Scientist: How does a binder grip a surface where a few greasy side chains sit among charged helices, beside a loop that offers mostly backbone? That is the problem posed by this bacterial bacteriocin-protection protein of the YdeI/OmpD-associated family.

The target is: MSVKEIESFYPSNRQQWREWLQENHAKKQSIWLIHYKIKSSMPTISWSEAVDEALCFGWIDSKAKPIDEEKYMQFFSKRRAISTWSKVNKEKVQKLIDGGTMTKAGLESIEIAKQNGSWTILDEVEALIIPNDLEAV

The starting nanobody is: QVQLVESGGGLVQAGGSLRLSCVVSGSTSSFDNIGWYRQAPGKQRELVAAIYHDGFTYYVDSVKGRFTISKDNAKKTVYLQMNSLKPEDTADYFCNLSGISGSFGNVWGQGTQVTVSS

This is the structural model for those sequences.
Amino acid sequence: MSVKEIESFYPSNRQQWREWLQENHAKKQSIWLIHYKIKSSMPTISWSEAVDEALCFGWIDSKAKPIDEEKYMQFFSKRRAISTWSKVNKEKVQKLIDGGTMTKAGLESIEIAKQNGSWTILDEVEALIIPNDLEAV
Amino acid sequence: QVQLVESGGGLVQAGGSLRLSCVVSGSTSSFDNIGWYRQAPGKQRELVAAIYHDGFTYYVDSVKGRFTISKDNAKKTVYLQMNSLKPEDTADYFCNLSGISGSFGNVWGQGTQVTVSS
């Protein structure tokens, strides 16, 4: 069993993250993406931009870890074929498709989810669940 | 510089067919895909179909089985064959060349109007 190295990448902007994904999305399984916090003066990609670009390549985020007072890491990985699709991510991918930035890899991940039922498996659950800490509109 | 010119739009009865053409002219570098998009009055532009350089095709669900995207590399032309047309298909149709040199870069054509009467 190989020892898994913790690999990280710091993009200063959205284009650098997209370039990393273009080169690596097919040959790597995961990455820790380094963000600077809002209070830092360092250039950083937003959380939402990072997720949008990952979705374009069939990748998804799952967790975050603090590094220090100025930085945190967001974990991105290849979306598994049986991974479920949230309403938020479905809406994001529709906008990315219509905007012309979606890649073949991103489209294939959506088609796999539609074929195996993972695309719709959460629809009834999301309609019934009210988040405990988000009662107000 | 790359230019896209659409043609083949027009007025057609529901159930009819049209073929749209997108001619690509000028110097082209690498790109990800060529797509057909449409925009109905008062609506946002939406993807209809895309074709990638390796021949992979994608269609929005509302046109699957009715529309076919294809390319002729010798003529530098991408086609959209639209069969079983419905009034809901009425829109301006635009060709788009996407992902130029691996960037966000896009080139759009001027569009061709398709009107489907009931």

Numbering is sequential along each chain and follows no antibody scheme. Where do the two meet?

Colleague: Every structure and outcome here is a model's prediction, with no assay behind it. The binder's framework residues Tyr37 and Leu47 lie against target Ile97, Asp98 and Gly100. Its CDR2 loop covers target Met102 to Lys104 and Leu107, while CDR3 reaches target Gly100 and a polar patch around Arg18.

Scientist: Characterise the effect of p.Tyr58Leu/p.Phe104Leu on binding.

Colleague: Very unfavourable: predicted binding suffers greatly. In the starting design, CDR2 Tyr58 rests on target Leu107, and CDR3 Phe104 lies against target Arg14, Gln15, Arg18 and Glu53. Leucine stays greasy but lacks their flat faces, which may matter. The candidate has no reliable placement, and neither swap can be singled out.

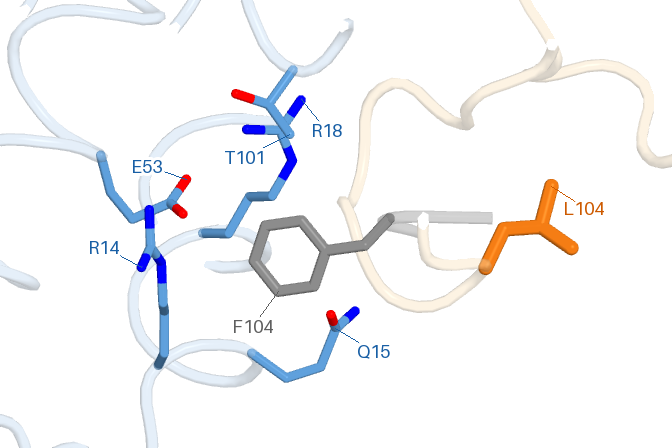
The p.Phe104Leu swap, with the old side chain gray, the new one orange, and target residues including Arg14, Gln15, Arg18 and Glu53 blue. Here and below, any dashes link polar atoms that lie close in one sampled model; the text follows the consensus of the predictions, so the two can differ.

Scientist: How does binding shift, if at all, with p.Tyr58Gly/p.Ser98Phe/p.Phe104Gly/p.Asn106Ser?

Colleague: Computed binding shifts sharply downward. The same two rings vanish, and CDR3 Ser98 gives up the hydroxyl that bonds to the backbone of target Gly100. Binder Asn106 only grazes that loop to begin with. Lost packing and added bulk are both plausible causes, but there is no trustworthy pose to check.

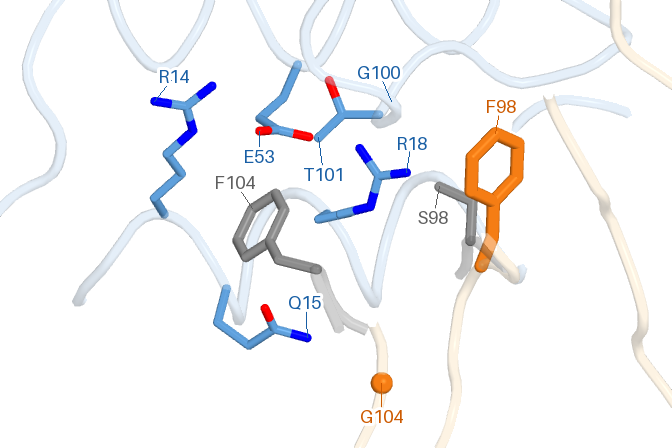
The p.Phe104Gly and p.Ser98Phe swaps, laid onto the earlier pose near target Arg14, Arg18 and Gly100.

Scientist: Does p.Tyr52His/p.Tyr58Arg reduce binding?

Colleague: Yes, greatly, in the prediction. CDR2 Tyr52 hydrogen-bonds to the backbone of target Met102 and leans on target Thr103, Lys104 and Leu107. A smaller polar ring there and a charge at binder position 58 may cover that leucine poorly, though this candidate also fails to dock convincingly.

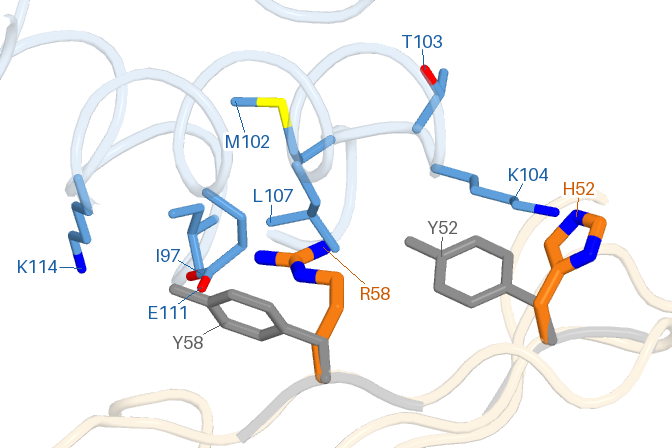
The p.Tyr52His/p.Tyr58Arg swaps, laid onto the earlier pose near target Met102, Lys104, Leu107 and Glu111.

Scientist: Does the p.Ser101Val candidate lose affinity?

Colleague: No, predicted affinity is about preserved. CDR3 Ser101 has no lasting contact, whereas valine touches target Glu19. A greasy group beside a carboxylate probably earns little. The starting sequence remains the working design.

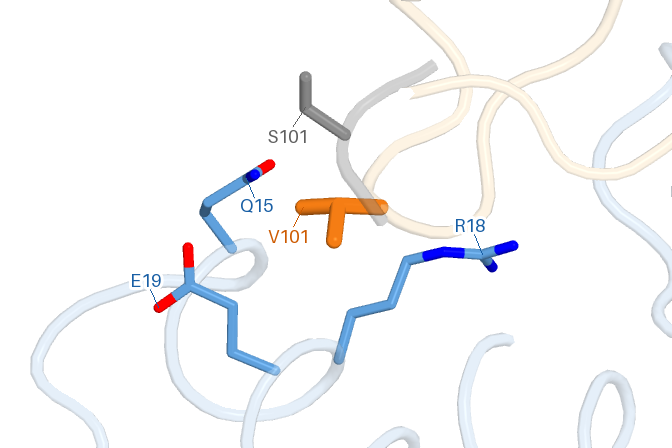
The p.Ser101Val swap near target Gln15, Arg18 and Glu19, with the old binder laid onto the new pose.

Scientist: Does p.Tyr52Arg/p.Phe56Val/p.Tyr58Phe/p.Ser98Gly leave binding better or worse?

Colleague: Far worse, as modelled, with no dependable pose. Binder positions 52 and 56 lose the CDR2 rings that lie against target Lys104, and arginine could bring a like charge near that lysine. Binder position 58 keeps its ring without the hydroxyl, and glycine at 98 has no side chain to offer target Gly100. Any of these could contribute.

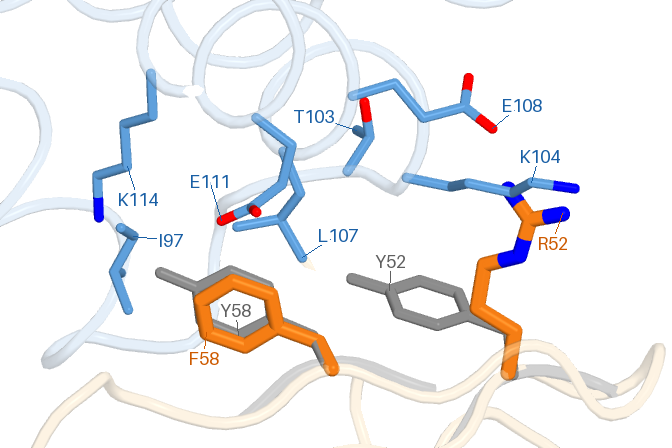
The p.Tyr52Arg and p.Tyr58Phe swaps, laid onto the earlier pose near target Ile97, Lys104 and Leu107.

Scientist: How would you characterise p.Tyr52Phe/p.Gly102Arg?

Colleague: Favourable: predicted binding improves, and this becomes the working design. Binder Phe52 loses the hydrogen bond but still rests on target Thr103, Lys104 and Leu107, so the hydroxyl seems dispensable. In CDR3, Gly102 only brushes target Gln22, whereas Arg102 forms a salt bridge with target Glu53 and a backbone hydrogen bond to target Gln15. It also lies against target Arg14 and Arg18 despite their like charge.

Nearby, binder Ile100 and Ser101 gain hydrogen bonds to target Arg18 and Gln15 respectively, while binder Phe104 leaves Gln15. The new CDR3 contacts may explain the gain, but the two swaps are not separated.

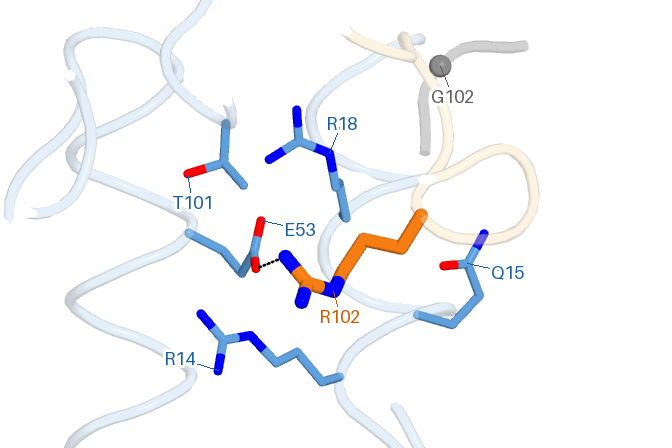
The p.Gly102Arg swap near target Arg14, Gln15, Arg18 and Glu53, with the old binder laid onto the new pose.

Scientist: Which way does binding shift with p.Asn106Gln, if it moves?

Colleague: Upward, by prediction, and the swap is kept. Both amides at this CDR3 position hydrogen-bond to the backbone of target Gly99, but the longer glutamine also settles against target Gly100. That closer fit may outweigh two losses elsewhere: binder Tyr37's bond to target Ile97 and binder Arg102's packing against target Arg14.

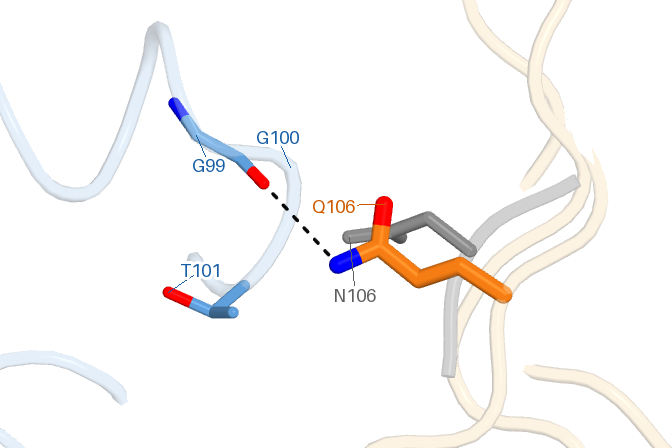
The p.Asn106Gln swap beside target Gly99, Gly100 and Thr101.

Scientist: Does p.Phe52Gly reduce binding?

Colleague: Yes, computed binding falls steeply, and no credible pose remains. This lone swap removes the ring covering target Thr103, Lys104 and Leu107, which suggests that packing is central, although glycine could also loosen CDR2.

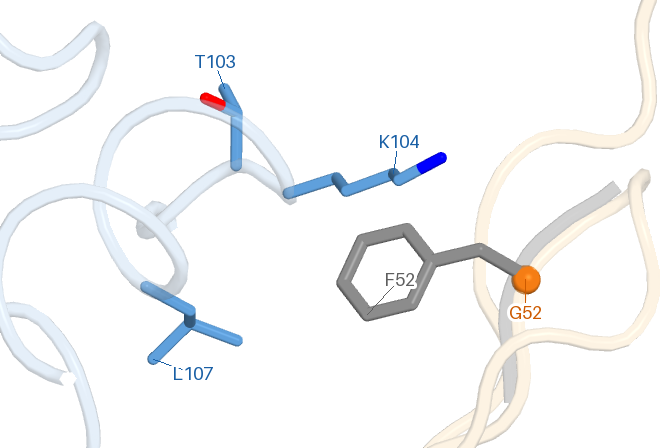
The p.Phe52Gly swap, laid onto the earlier pose beside target Thr103, Lys104 and Leu107.

Scientist: Does p.Tyr58Ser cost affinity?

Colleague: Yes, predicted affinity is lost. In the working design, binder Tyr58 spans target Leu107 and Glu111, while serine scarcely reaches the leucine. It seems too short to cover this helix face.

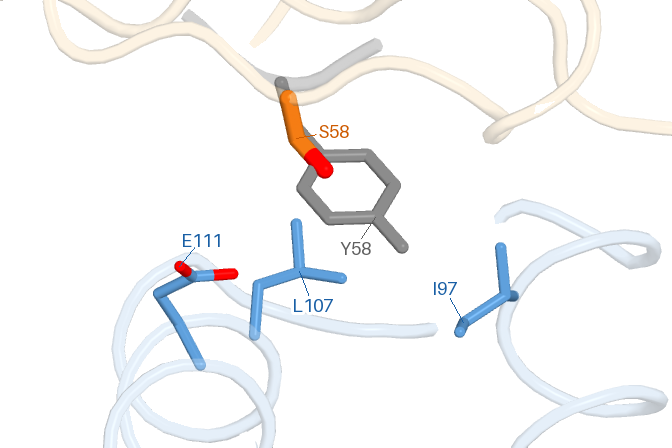
The p.Tyr58Ser swap beside target Ile97, Leu107 and Glu111.

Scientist: Tell me whether p.Asn33Arg/p.Tyr58Trp binds better or worse than the working design.

Colleague: Better, as modelled, and both swaps carry forward. Binder Trp58 keeps the tyrosine's contacts, extends to target Ile97 and hydrogen-bonds to target Glu111. An indole, with its broad face and NH donor, suits such a mixed patch. CDR1 position 33 only skims the target loop before and after, and binder Ser98 loses its bond to target Gly100. The contacts point toward tryptophan without isolating its effect.

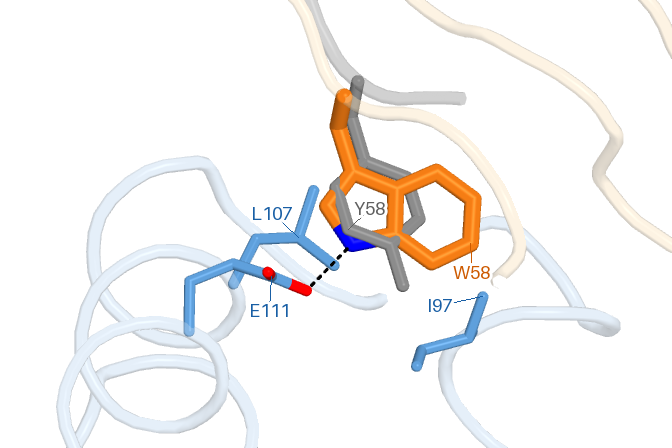
The p.Tyr58Trp swap beside target Ile97, Leu107 and Glu111.

Scientist: What is the effect of p.Phe56Gly/p.Ser98Leu/p.Ser103Thr/p.Gln106Glu?

Colleague: Strongly unfavourable for predicted binding. Binder Phe56 rests on target Lys104 and Glu108, and glycine holds neither. Binder Glu106 loses the bond to target Gly99, perhaps because a carboxylate cannot donate one. In CDR3, Leu98 makes only glancing contacts, while Thr103 meets target Arg14. The pose moves, and binder Phe52 leaves target Leu107. New backbone bonds from binder Gly99 apparently do not compensate, and the blame cannot be divided among the swaps.

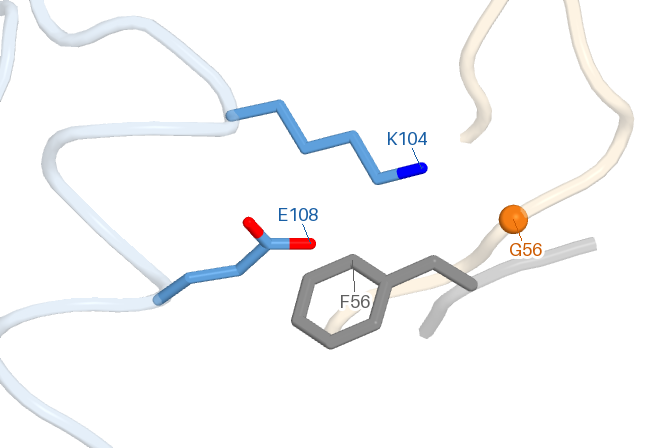
The p.Phe56Gly swap beside target Lys104 and Glu108.

Scientist: Does binding shift with p.Arg33His?

Colleague: Not appreciably, in the prediction, so binder Arg33 stays. Both side chains merely brush target Gly100 and Met102, which suggests little depends on the choice.

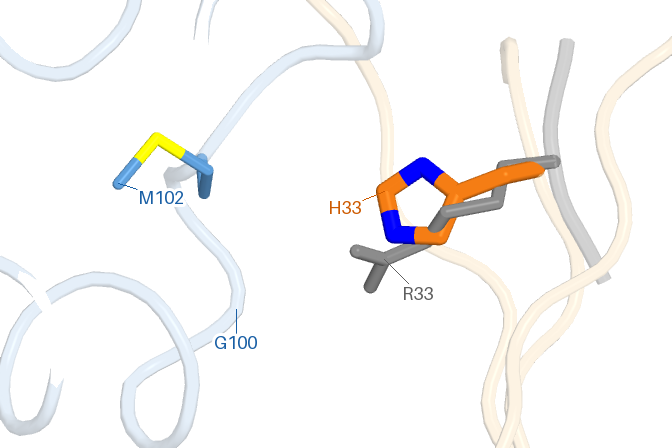
The p.Arg33His swap near target Gly100 and Met102.

Scientist: Does p.Ser103Ile/p.Phe104Gly reduce binding?

Colleague: No, computed binding holds, and the working design is unchanged. Binder position 103 grazes target Gln15 either way. Binder Phe104, well engaged at the start, has no steady contact by now, which probably explains why its ring can go. A residue's value depends on how its loop currently sits.

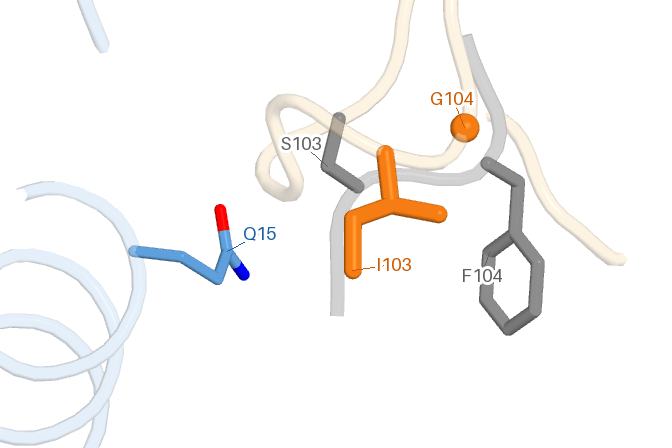
The p.Ser103Ile/p.Phe104Gly swaps near target Gln15.

Scientist: Does the p.Asp54Gln candidate lose affinity?

Colleague: Yes, it is expected to. CDR2 Asp54 lies against target Lys104 and forms a salt bridge with it, while neutral glutamine finds no stable partner. The charge pairing appears to matter.

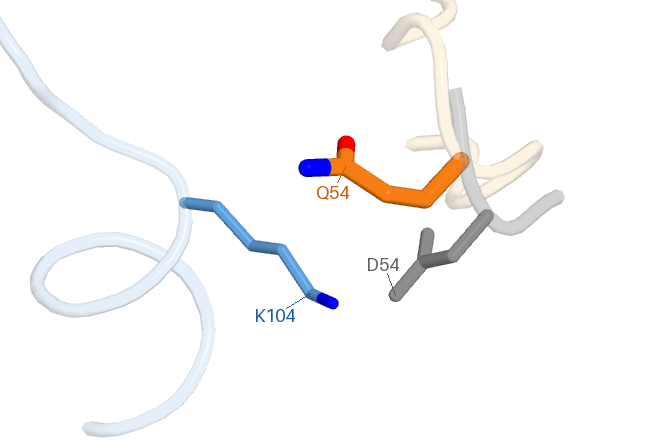
The p.Asp54Gln swap beside target Lys104.

Scientist: Is binding better or worse with p.Arg33His/p.Gln106Asn?

Colleague: Worse, by prediction. The histidine swap alone is about neutral, so suspicion falls on binder Asn106, in keeping with the earlier gain from glutamine. Yet asparagine still bonds to target Gly99, and binder Arg102 gains a backbone bond to target Gln15, so the contacts don't explain the drop.

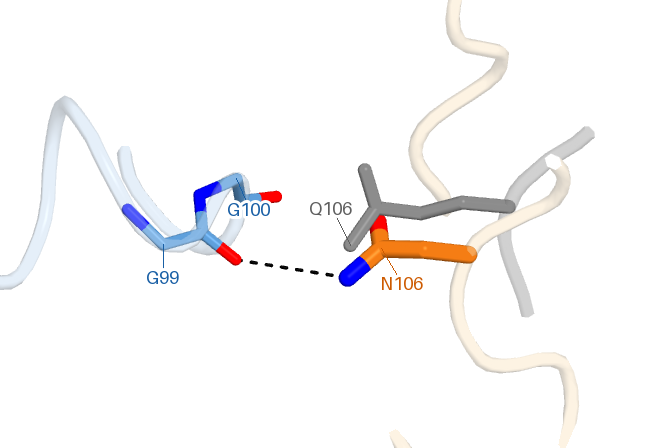
The p.Gln106Asn swap beside target Gly99 and Gly100.

Scientist: Characterise the effect of p.Phe31Ser/p.Ile100Met/p.Ser103Ile/p.Gly105Asp.

Colleague: Favourable: modelled binding improves, and all four swaps are kept. Binder Ile100 lies on target Gln22 and Phe57, whereas Met100 rests on target Thr103 and bonds through its backbone to target Arg18. Where binder Ser103 only skims target Gln15, Ile103 makes a backbone bond to it and presses against target Arg14 and Arg18, whose long stems can accept greasy neighbours.

Binder positions 31, in CDR1, and 105, in CDR3, have no steady contact before or after. Meanwhile binder Trp58 lets go of target Glu111, and binder Gln106 loses its bond to target Gly99. Since Ile103 also appears in a neutral candidate, the gain may reflect CDR3 resettling as a whole.

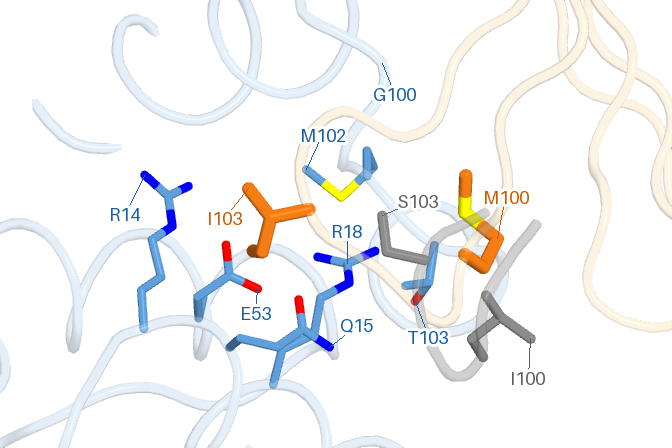
The p.Ile100Met and p.Ser103Ile swaps near target Arg14, Gln15, Arg18 and Thr103.

Scientist: Which design is best overall?

Colleague: That one, which is predicted to bind far better than the start. It carries p.Phe31Ser/p.Asn33Arg/p.Tyr52Phe/p.Tyr58Trp/p.Ile100Met/p.Gly102Arg/p.Ser103Ile/p.Gly105Asp/p.Asn106Gln.

Its sequence is: QVQLVESGGGLVQAGGSLRLSCVVSGSTSSSDRIGWYRQAPGKQRELVAAIFHDGFTWYVDSVKGRFTISKDNAKKTVYLQMNSLKPEDTADYFCNLSGMSRIFDQVWGQGTQVTVSS

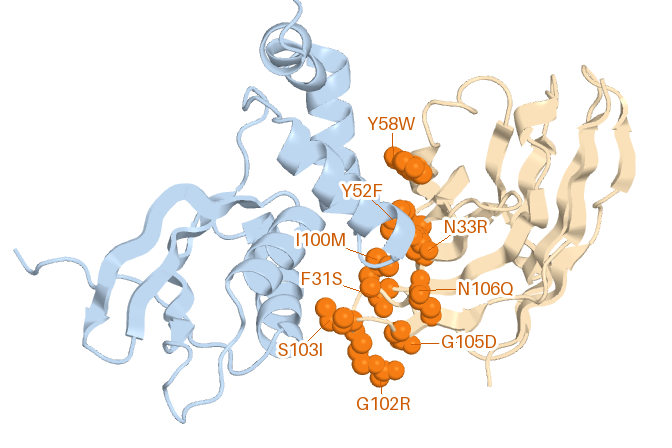
The whole final complex, with the target pale blue, the binder pale orange, and side chains that differ from the start as orange spheres.

Scientist: So what does this target want from a binder?

Colleague: The predictions favour an aromatic CDR2 over target Ile97, Lys104 and Leu107: phenylalanine at binder position 52, a large ring at 58 and probably a ring at 56, with binder Asp54 pairing with the lysine. In the final model, framework Tyr37 and Leu47 hold target Ile97 and Asp98, while framework Asp61 and Lys64 pair with target Lys114 and Glu111, though no swap probes these.

In CDR3, they favour a loop that offers backbone hydrogen bonds to target Gln15 and Arg18, here carrying Met100, Arg102 and Ile103, none assessed alone. Glutamine is preferred to asparagine at binder position 106, although its hydrogen bond is absent at the end. Binder positions 33 and 101 tolerate the single swaps tried. The predictions argue against stripping the CDR2 rings, replacing them with small or polar side chains, or neutralising binder Asp54.